Student: What surface does this minibinder cover on its target, a bacterial cytidine deaminase?
The target sequence is: MSSVCRCKVADGELVKAAVKARKLAYCPYSKYRVGAVVVGASGAVYTGANVENASFGLTVCAERIAIFKAITGGEKAIKAVYVAAKMPNPCGACRQVMAEFMRPDGKVVLISATGEGRIRRVETQTLKTLLPHAFSPAGAGL
The starting binder is: DEDEDETQYLFHESEHLYQDMQMAAMYGKGSKEYKEIRRQLRQIRRKLEKLYQRTGDPVIKWLLNILAQILQ

Co-folded model of the target and the binder:
């Protein structure tokens, strides 16, 4: 799915797409592939994979790639994020970006898959469940 | 193998915790969030030290040098 699709896509299809998106990763330093799929408010689907840099501050995670594509593609909000890795664990930066565009009841799906693509576990959470681990906006007065 | 998988994961986690640390520092280096992130990076450094002793992997040595600079 290289183009934006506005038709409904079954949850299992989105899980498979996130696992496949890992193949797009540029991760020569860690070799750790992460794939992401984001569903915009319109229902359109956007994919991402991590893009590393030798300077750690410049590495961009798969979730942020997919979210940024969705927003610059015209979406005003994000309904769901699917993340696939051997041990999927959205970082604080990704949680913060999710919080910018998702409602607290927004869906976050964590997909554990082998390097060969075999799905081991699918865990569905809400963004609200993830918020205790995100950076607190209290320091910013928001 | 398991050592390689752990190295890849810990490398990945180091990248993300570094970015999280930089973001938390914008709100003050005394915050609980900043201190907790540094604690996690120190724990990763200790795990990588043990992994380096077992494997001799030069990628781990390189990462340990980065973590030393990041942590001071």
């Amino acid at each position: 799915m290289s183009s934006v699709c506005r038709c409904k896509v079954a949850d299992g299809e989105l899980v498979k797409a996130a696992v496949k998106a890992r193949k797009l990763a540029y991760c020569p330093y860690s070799k750790y592939r992460v794939g992401a799929v984001v569903v915009g408010a319109s229902g359109a689907v956007y994919t991402g994979a991590n893009v590393e840099n030798a300077s750690f501050g410049l590495t961009v995670c798969a979730e942020r790639i997919a979210i940024f594509k969705a927003i610059t593609g015209g979406e005003k909000a994000i309904k769901a994020v699917y993340v696939a890795a051997k041990m999927p664990n959205p970082c604080g930066a990704c949680r913060q970006v999710m919080a910018e565009f998702m409602r607290p009841d927004g869906k976050v799906v964590l997909i554990s898959a082998t390097g060969e693509g075999r799905i081991r576990r699918v865990e569905t959470q809400t963004l609200k469940t993830l918020l205790p681990h995100a950076f607190s906006p209290a320091g910013a007065g928001l | 193998d398991e050592d390689e998988d752990e190295t890849q994961y810990l490398f990945h986690e180091s990248e993300h915790l570094y970015q999280d640390m930089q973001m938390a520092a914008m709100y003050g280096k005394g915050s609980k969030e900043y201190k907790e992130i540094r604690r996690q990076l120190r724990q990763i450094r200790r795990k990588l030290e043990k992994l380096y002793q077992r494997t001799g992997d030069p990628v781990i040595k390189w990462l340990l040098n980065i973590l030393a600079q990041i942590l001071q």

Tutor: All structures and outcomes here are computed, not measured. The binder's first helix runs across target loops carrying Y29 to Y32, E52 and K86 to C91, and reaches helical residues F56, G57, G92 and A93. Its third helix also meets target F56, and its second touches target F135. Each variant is compared with the template, the best design so far.

Student: What happens with F to A at position 11, E to D at positions 13 and 33, and I to G at position 70?

Tutor: Predicted binding is weaker. Binder F11 lies against target Y29, S30 and F56, whereas alanine reaches only S30. Faint contacts from binder positions 13 and 70 vanish, while D33 keeps target F135. No single mutation can be blamed.

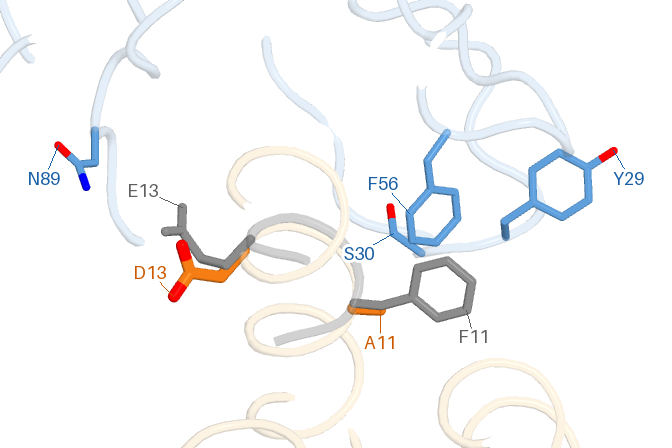
F to A at position 11 and E to D at position 13 near target Y29, S30, F56 and N89, with old side chains gray, new ones orange and target residues blue. Throughout, dashed lines are the polar contacts of just the one model drawn; some don't hold up in repeat predictions, and the text doesn't count them.

Student: And F to P at position 11?

Tutor: The modelled interface deteriorates sharply, and the binder cannot be placed reliably. Proline lacks a backbone amide hydrogen, so it probably disrupts the main binding helix.

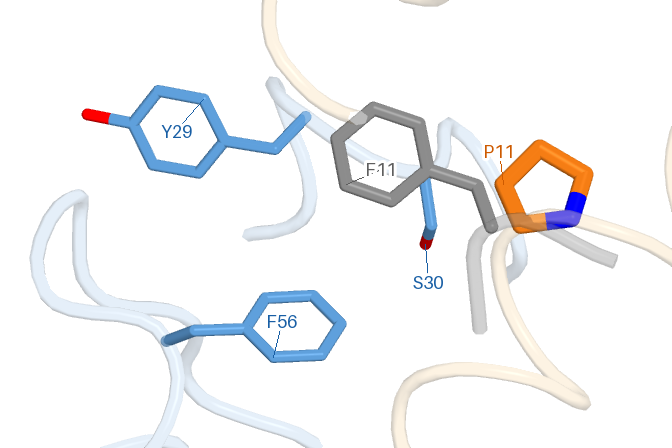
F to P at position 11, with target Y29, S30 and F56.

Student: How about Q to D at position 8, H to Y at position 12, D to L at position 20 and M to F at position 21?

Tutor: This scores far below the template, with no trustworthy pose. In the template, binder Q8 and H12 both meet target Y32, D20 hydrogen-bonds to the target backbone at G92 and A93, and M21 makes no stable contact. Leucine's side chain cannot form those bonds, but any of these mutations could contribute.

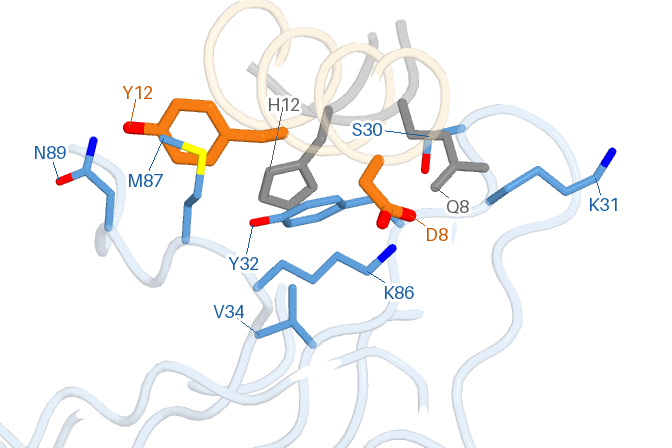
Q to D at position 8 and H to Y at position 12, overlaid on the template's pose near target S30, K31 and Y32.

Student: What does I to K at position 66 do?

Tutor: Predicted affinity is about the same. Lysine touches target F56 as isoleucine does, perhaps through the hydrocarbon part of its side chain.

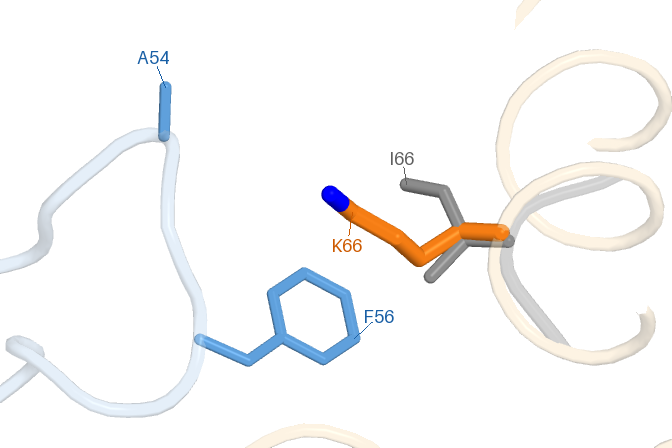
I to K at position 66, with target A54 and F56.

Student: And E to G at position 33?

Tutor: The predicted effect is neutral. The side chain's contact with target F135 disappears, suggesting that it contributes little.

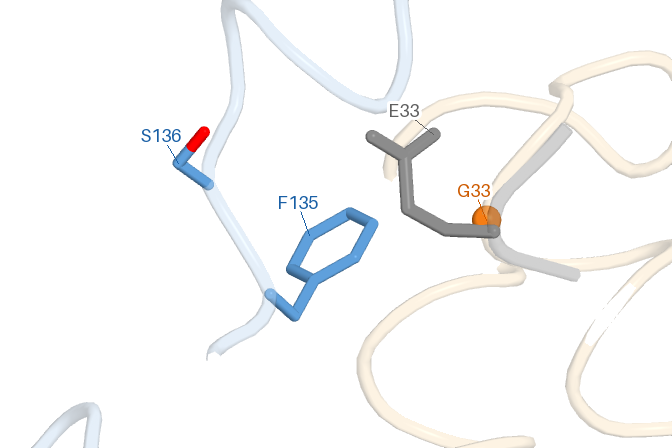
E to G at position 33, with target F135 and S136.

Student: What about E to M at position 15, H to Q at position 16, Q to N at position 19 and V to M at position 59?

Tutor: The modelled interface improves, and this becomes the template. Binder E15 hydrogen-bonds to target T59 but sits near the likewise negative target E52. Methionine gives up that bond, removes the repulsion and lies against target Y29, E52 and F56.

Binder Q16 keeps the contact with target C91. The shorter N19 retains a hydrogen bond to target F56's backbone but loses those to T59 and R64. Binder M59 newly reaches target Y29, and W62 meets target A54 and F56. Relieving repulsion is a plausible benefit, though the credit belongs to the whole set.

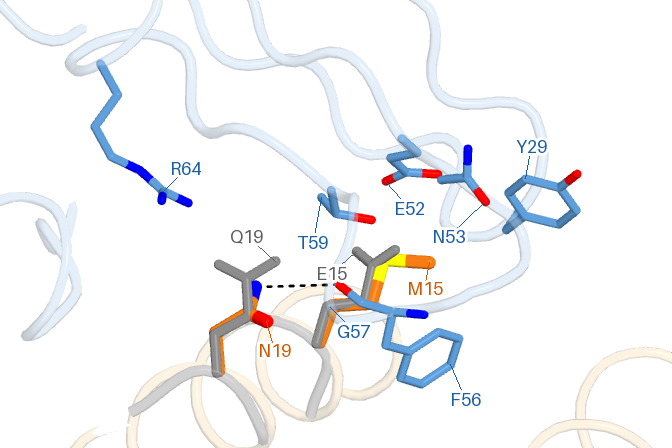
E to M at position 15 and Q to N at position 19, with target Y29, E52, F56, T59 and R64.

Student: How does A to R at position 24 fare?

Tutor: It scores about level with the template. Alanine touches target F135, while arginine just grazes target H133. Binder D20 also loses its hydrogen bonds to the target backbone, apparently at little net cost.

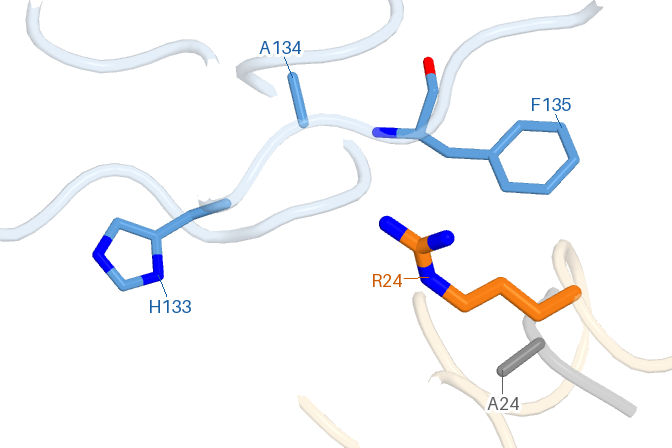
A to R at position 24, with target H133, A134 and F135.

Student: And Q to Y at position 16?

Tutor: Predicted affinity decreases. Tyrosine extends the contact from target C91 to T59, V60 and C61, but binder M15 loses target Y29 and binder Y18 loses target G57. The bulky ring may push its neighbors out of place.

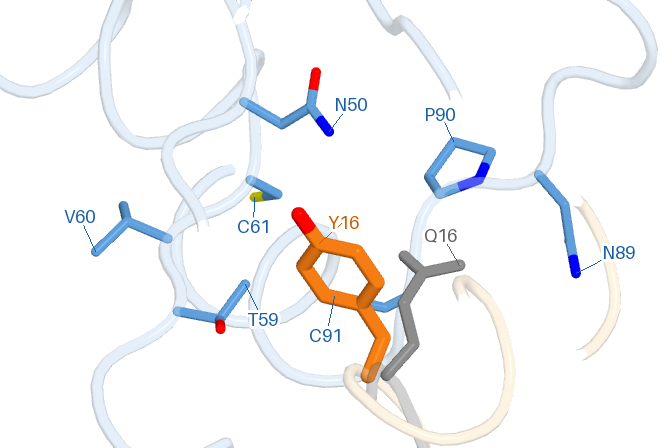
Q to Y at position 16, with target T59, V60, C61 and C91.

Student: What comes of Y to F at position 9?

Tutor: Predicted binding hardly changes. Either ring rests against target Y32 and M87, so the hydroxyl seems dispensable.

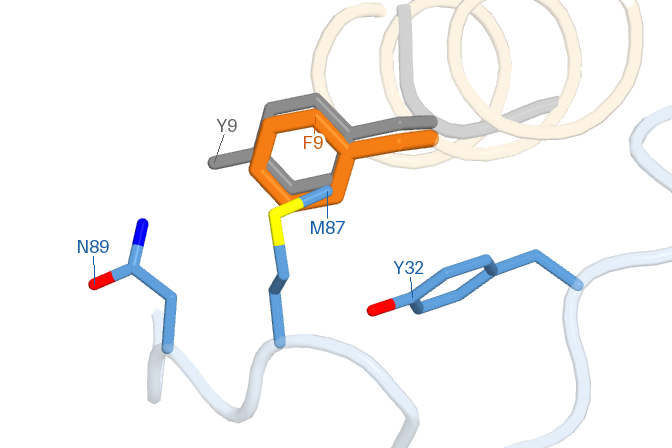
Y to F at position 9, with target Y32, M87 and N89.

Student: What about F to I at position 11, E to W at position 33, I to V at position 44 and W to F at position 62?

Tutor: Together their predicted effect is neutral. Binder I11 keeps only target S30, W33 still meets target F135, and position 44 stays off the interface. Binder F62 loses tryptophan's contacts with target Y29, A54 and F56. These losses may be minor, or offset as binder M15 gains target T59 and N19 gains target G57.

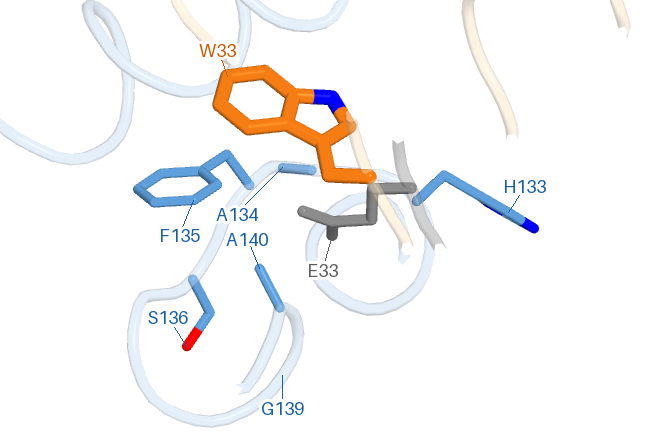
E to W at position 33, with target H133 to S136.

Student: And Y to Q at position 18, N to Y at position 19, Y to V at position 27 and M to Y at position 59?

Tutor: Predicted binding is much weaker. Binder Q18 keeps target F56 but loses G57. Y19 trades the hydrogen bond to target F56's backbone for one to R64, and touches G57 and A93. Binder V27 loses target P137, and position 59 shifts from target Y29 to K31. A large ring at 19 may fit poorly, but its effect isn't isolated.

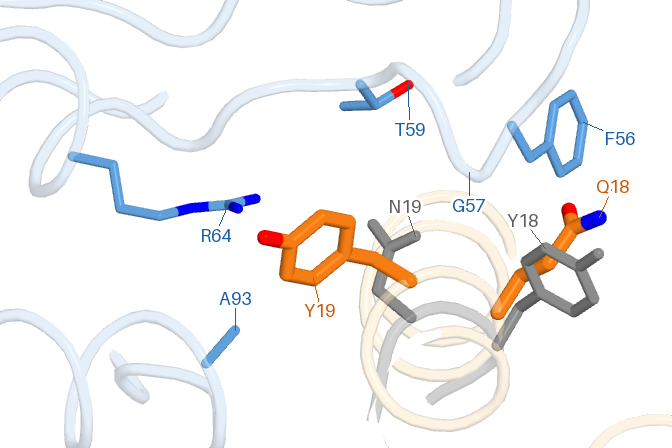
N to Y at position 19 and Y to Q at position 18, with target F56, G57, R64 and A93.

Student: What does A to W at position 24 do?

Tutor: Predicted affinity stays roughly where it is. Tryptophan gives up alanine's contact with target F135 and finds no lasting replacement. As with arginine, this position seems tolerant of bulk.

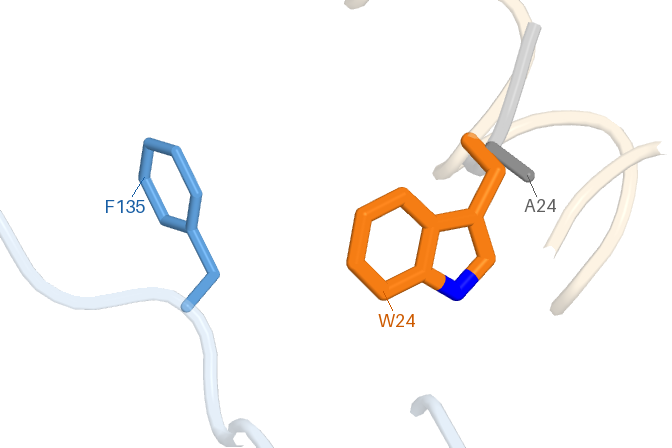
A to W at position 24, with target F135.

Student: And E to R at position 13?

Tutor: This scores above the template and replaces it. Glutamate only brushes target N89, and arginine lightly touches N89 and C91. Binder M15 gains target T59 and N19 gains target G57, while binder Y27 and W62 lose contacts. Reversing the charge may help, but no salt bridge appears, and the contacts don't clearly explain the gain.

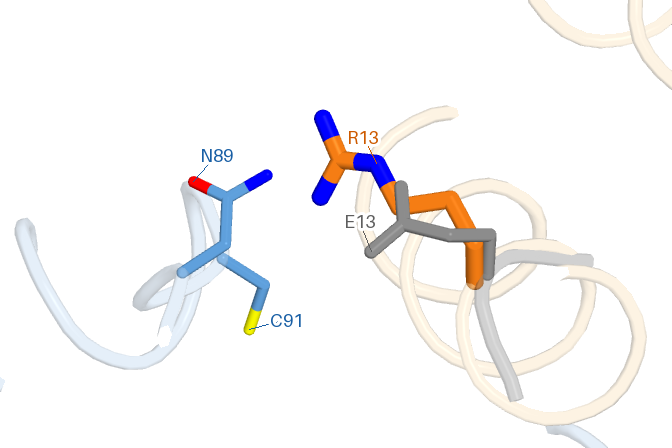
E to R at position 13, with target N89 and C91.

Student: How about M to K at position 15?

Tutor: The predicted effect is strongly negative. Lysine still meets target E52, F56 and T59, and hydrogen-bonds to T59 and the N53 backbone. However, it loses target Y29, and binder N19 loses its bond to target F56's backbone. Despite E52's negative charge, this spot seems to prefer an uncharged side chain, perhaps because burying a charge is costly.

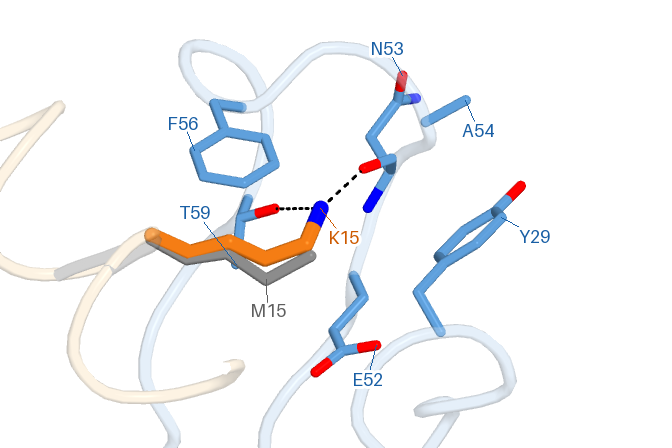
M to K at position 15, with target Y29, E52, N53, F56 and T59.

Student: What about E to W at position 33 by itself?

Tutor: The modelled interface is neither better nor worse. Glutamate has no stable contact in this template, and tryptophan reaches target F135. Adding that contact seems to matter as little as removing it did.

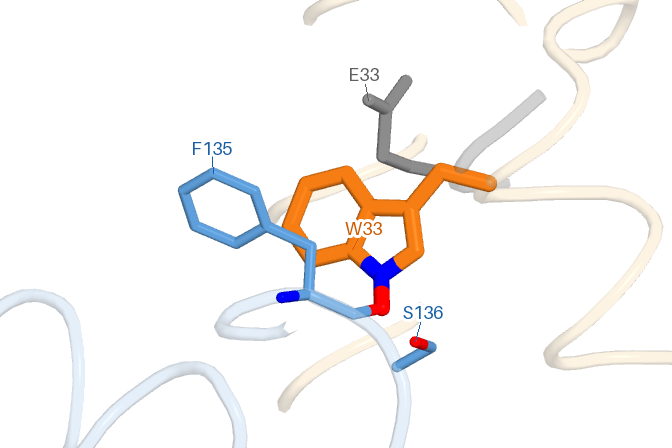
E to W at position 33, with target F135 and S136.

Student: And Q to L at position 8?

Tutor: Predicted affinity decreases steeply. Both residues touch target K31 and Y32, but further along the helix, binder N19 loses target G57 and its bond to the F56 backbone. Glutamine's polar amide may suit this spot better, though the local contacts don't show why.

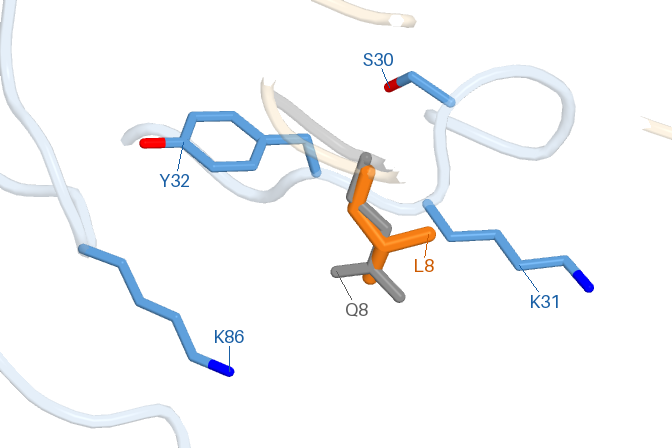
Q to L at position 8, with target S30, K31, Y32 and K86.

Student: What does F to I at position 11 do alone?

Tutor: Predicted binding is essentially unchanged. Isoleucine keeps target S30 and loses Y29 and F56, while binder W62 regains target F56. Alanine loses the same contacts, so their loss alone probably doesn't explain that earlier variant's decline.

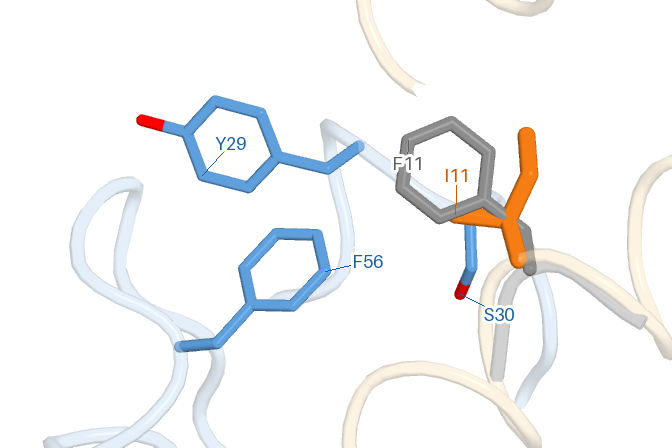
F to I at position 11, with target Y29, S30 and F56.

Student: Which design comes out best overall?

Tutor: The one carrying E to R at position 13, E to M at position 15, H to Q at position 16, Q to N at position 19 and V to M at position 59. It scores far above the start, with a confidently modelled interface.
Its sequence is: DEDEDETQYLFHRSMQLYNDMQMAAMYGKGSKEYKEIRRQLRQIRRKLEKLYQRTGDPMIKWLLNILAQILQ

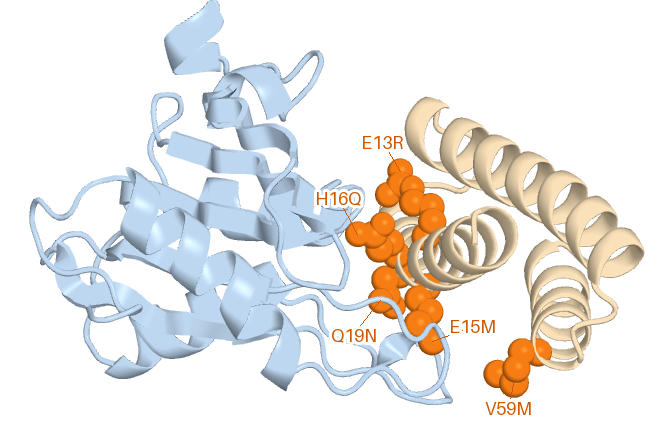
The final complex, with the target pale blue, the binder pale orange and side chains that differ from the start as orange spheres.

Student: So what does this target want from a binder?

Tutor: The predictions favor an unbroken first helix, with glutamine at 8 beside target K31 and Y32, an aromatic ring at 9, and a hydrophobic residue such as phenylalanine or isoleucine at 11. They favor methionine at 15, against target Y29, E52, F56 and T59, and arginine over glutamate at 13.

Modest polar side chains appear to suit binder positions 16 and 19: in the final model, Q16 bonds to the target backbone at N89, and N19 at F56 and T59. Binder D20 similarly meets target G92 and A93, D5 pairs with target K86, and Y18, L63 and I66 surround target F56, though these contacts aren't individually shown to be essential.

Binder positions 24, 33 and 66 tolerate the substitutions tried. The predictions argue against leucine at 8, proline at 11, lysine at 15 and tyrosine at 16, even where the new side chain touches more of the target.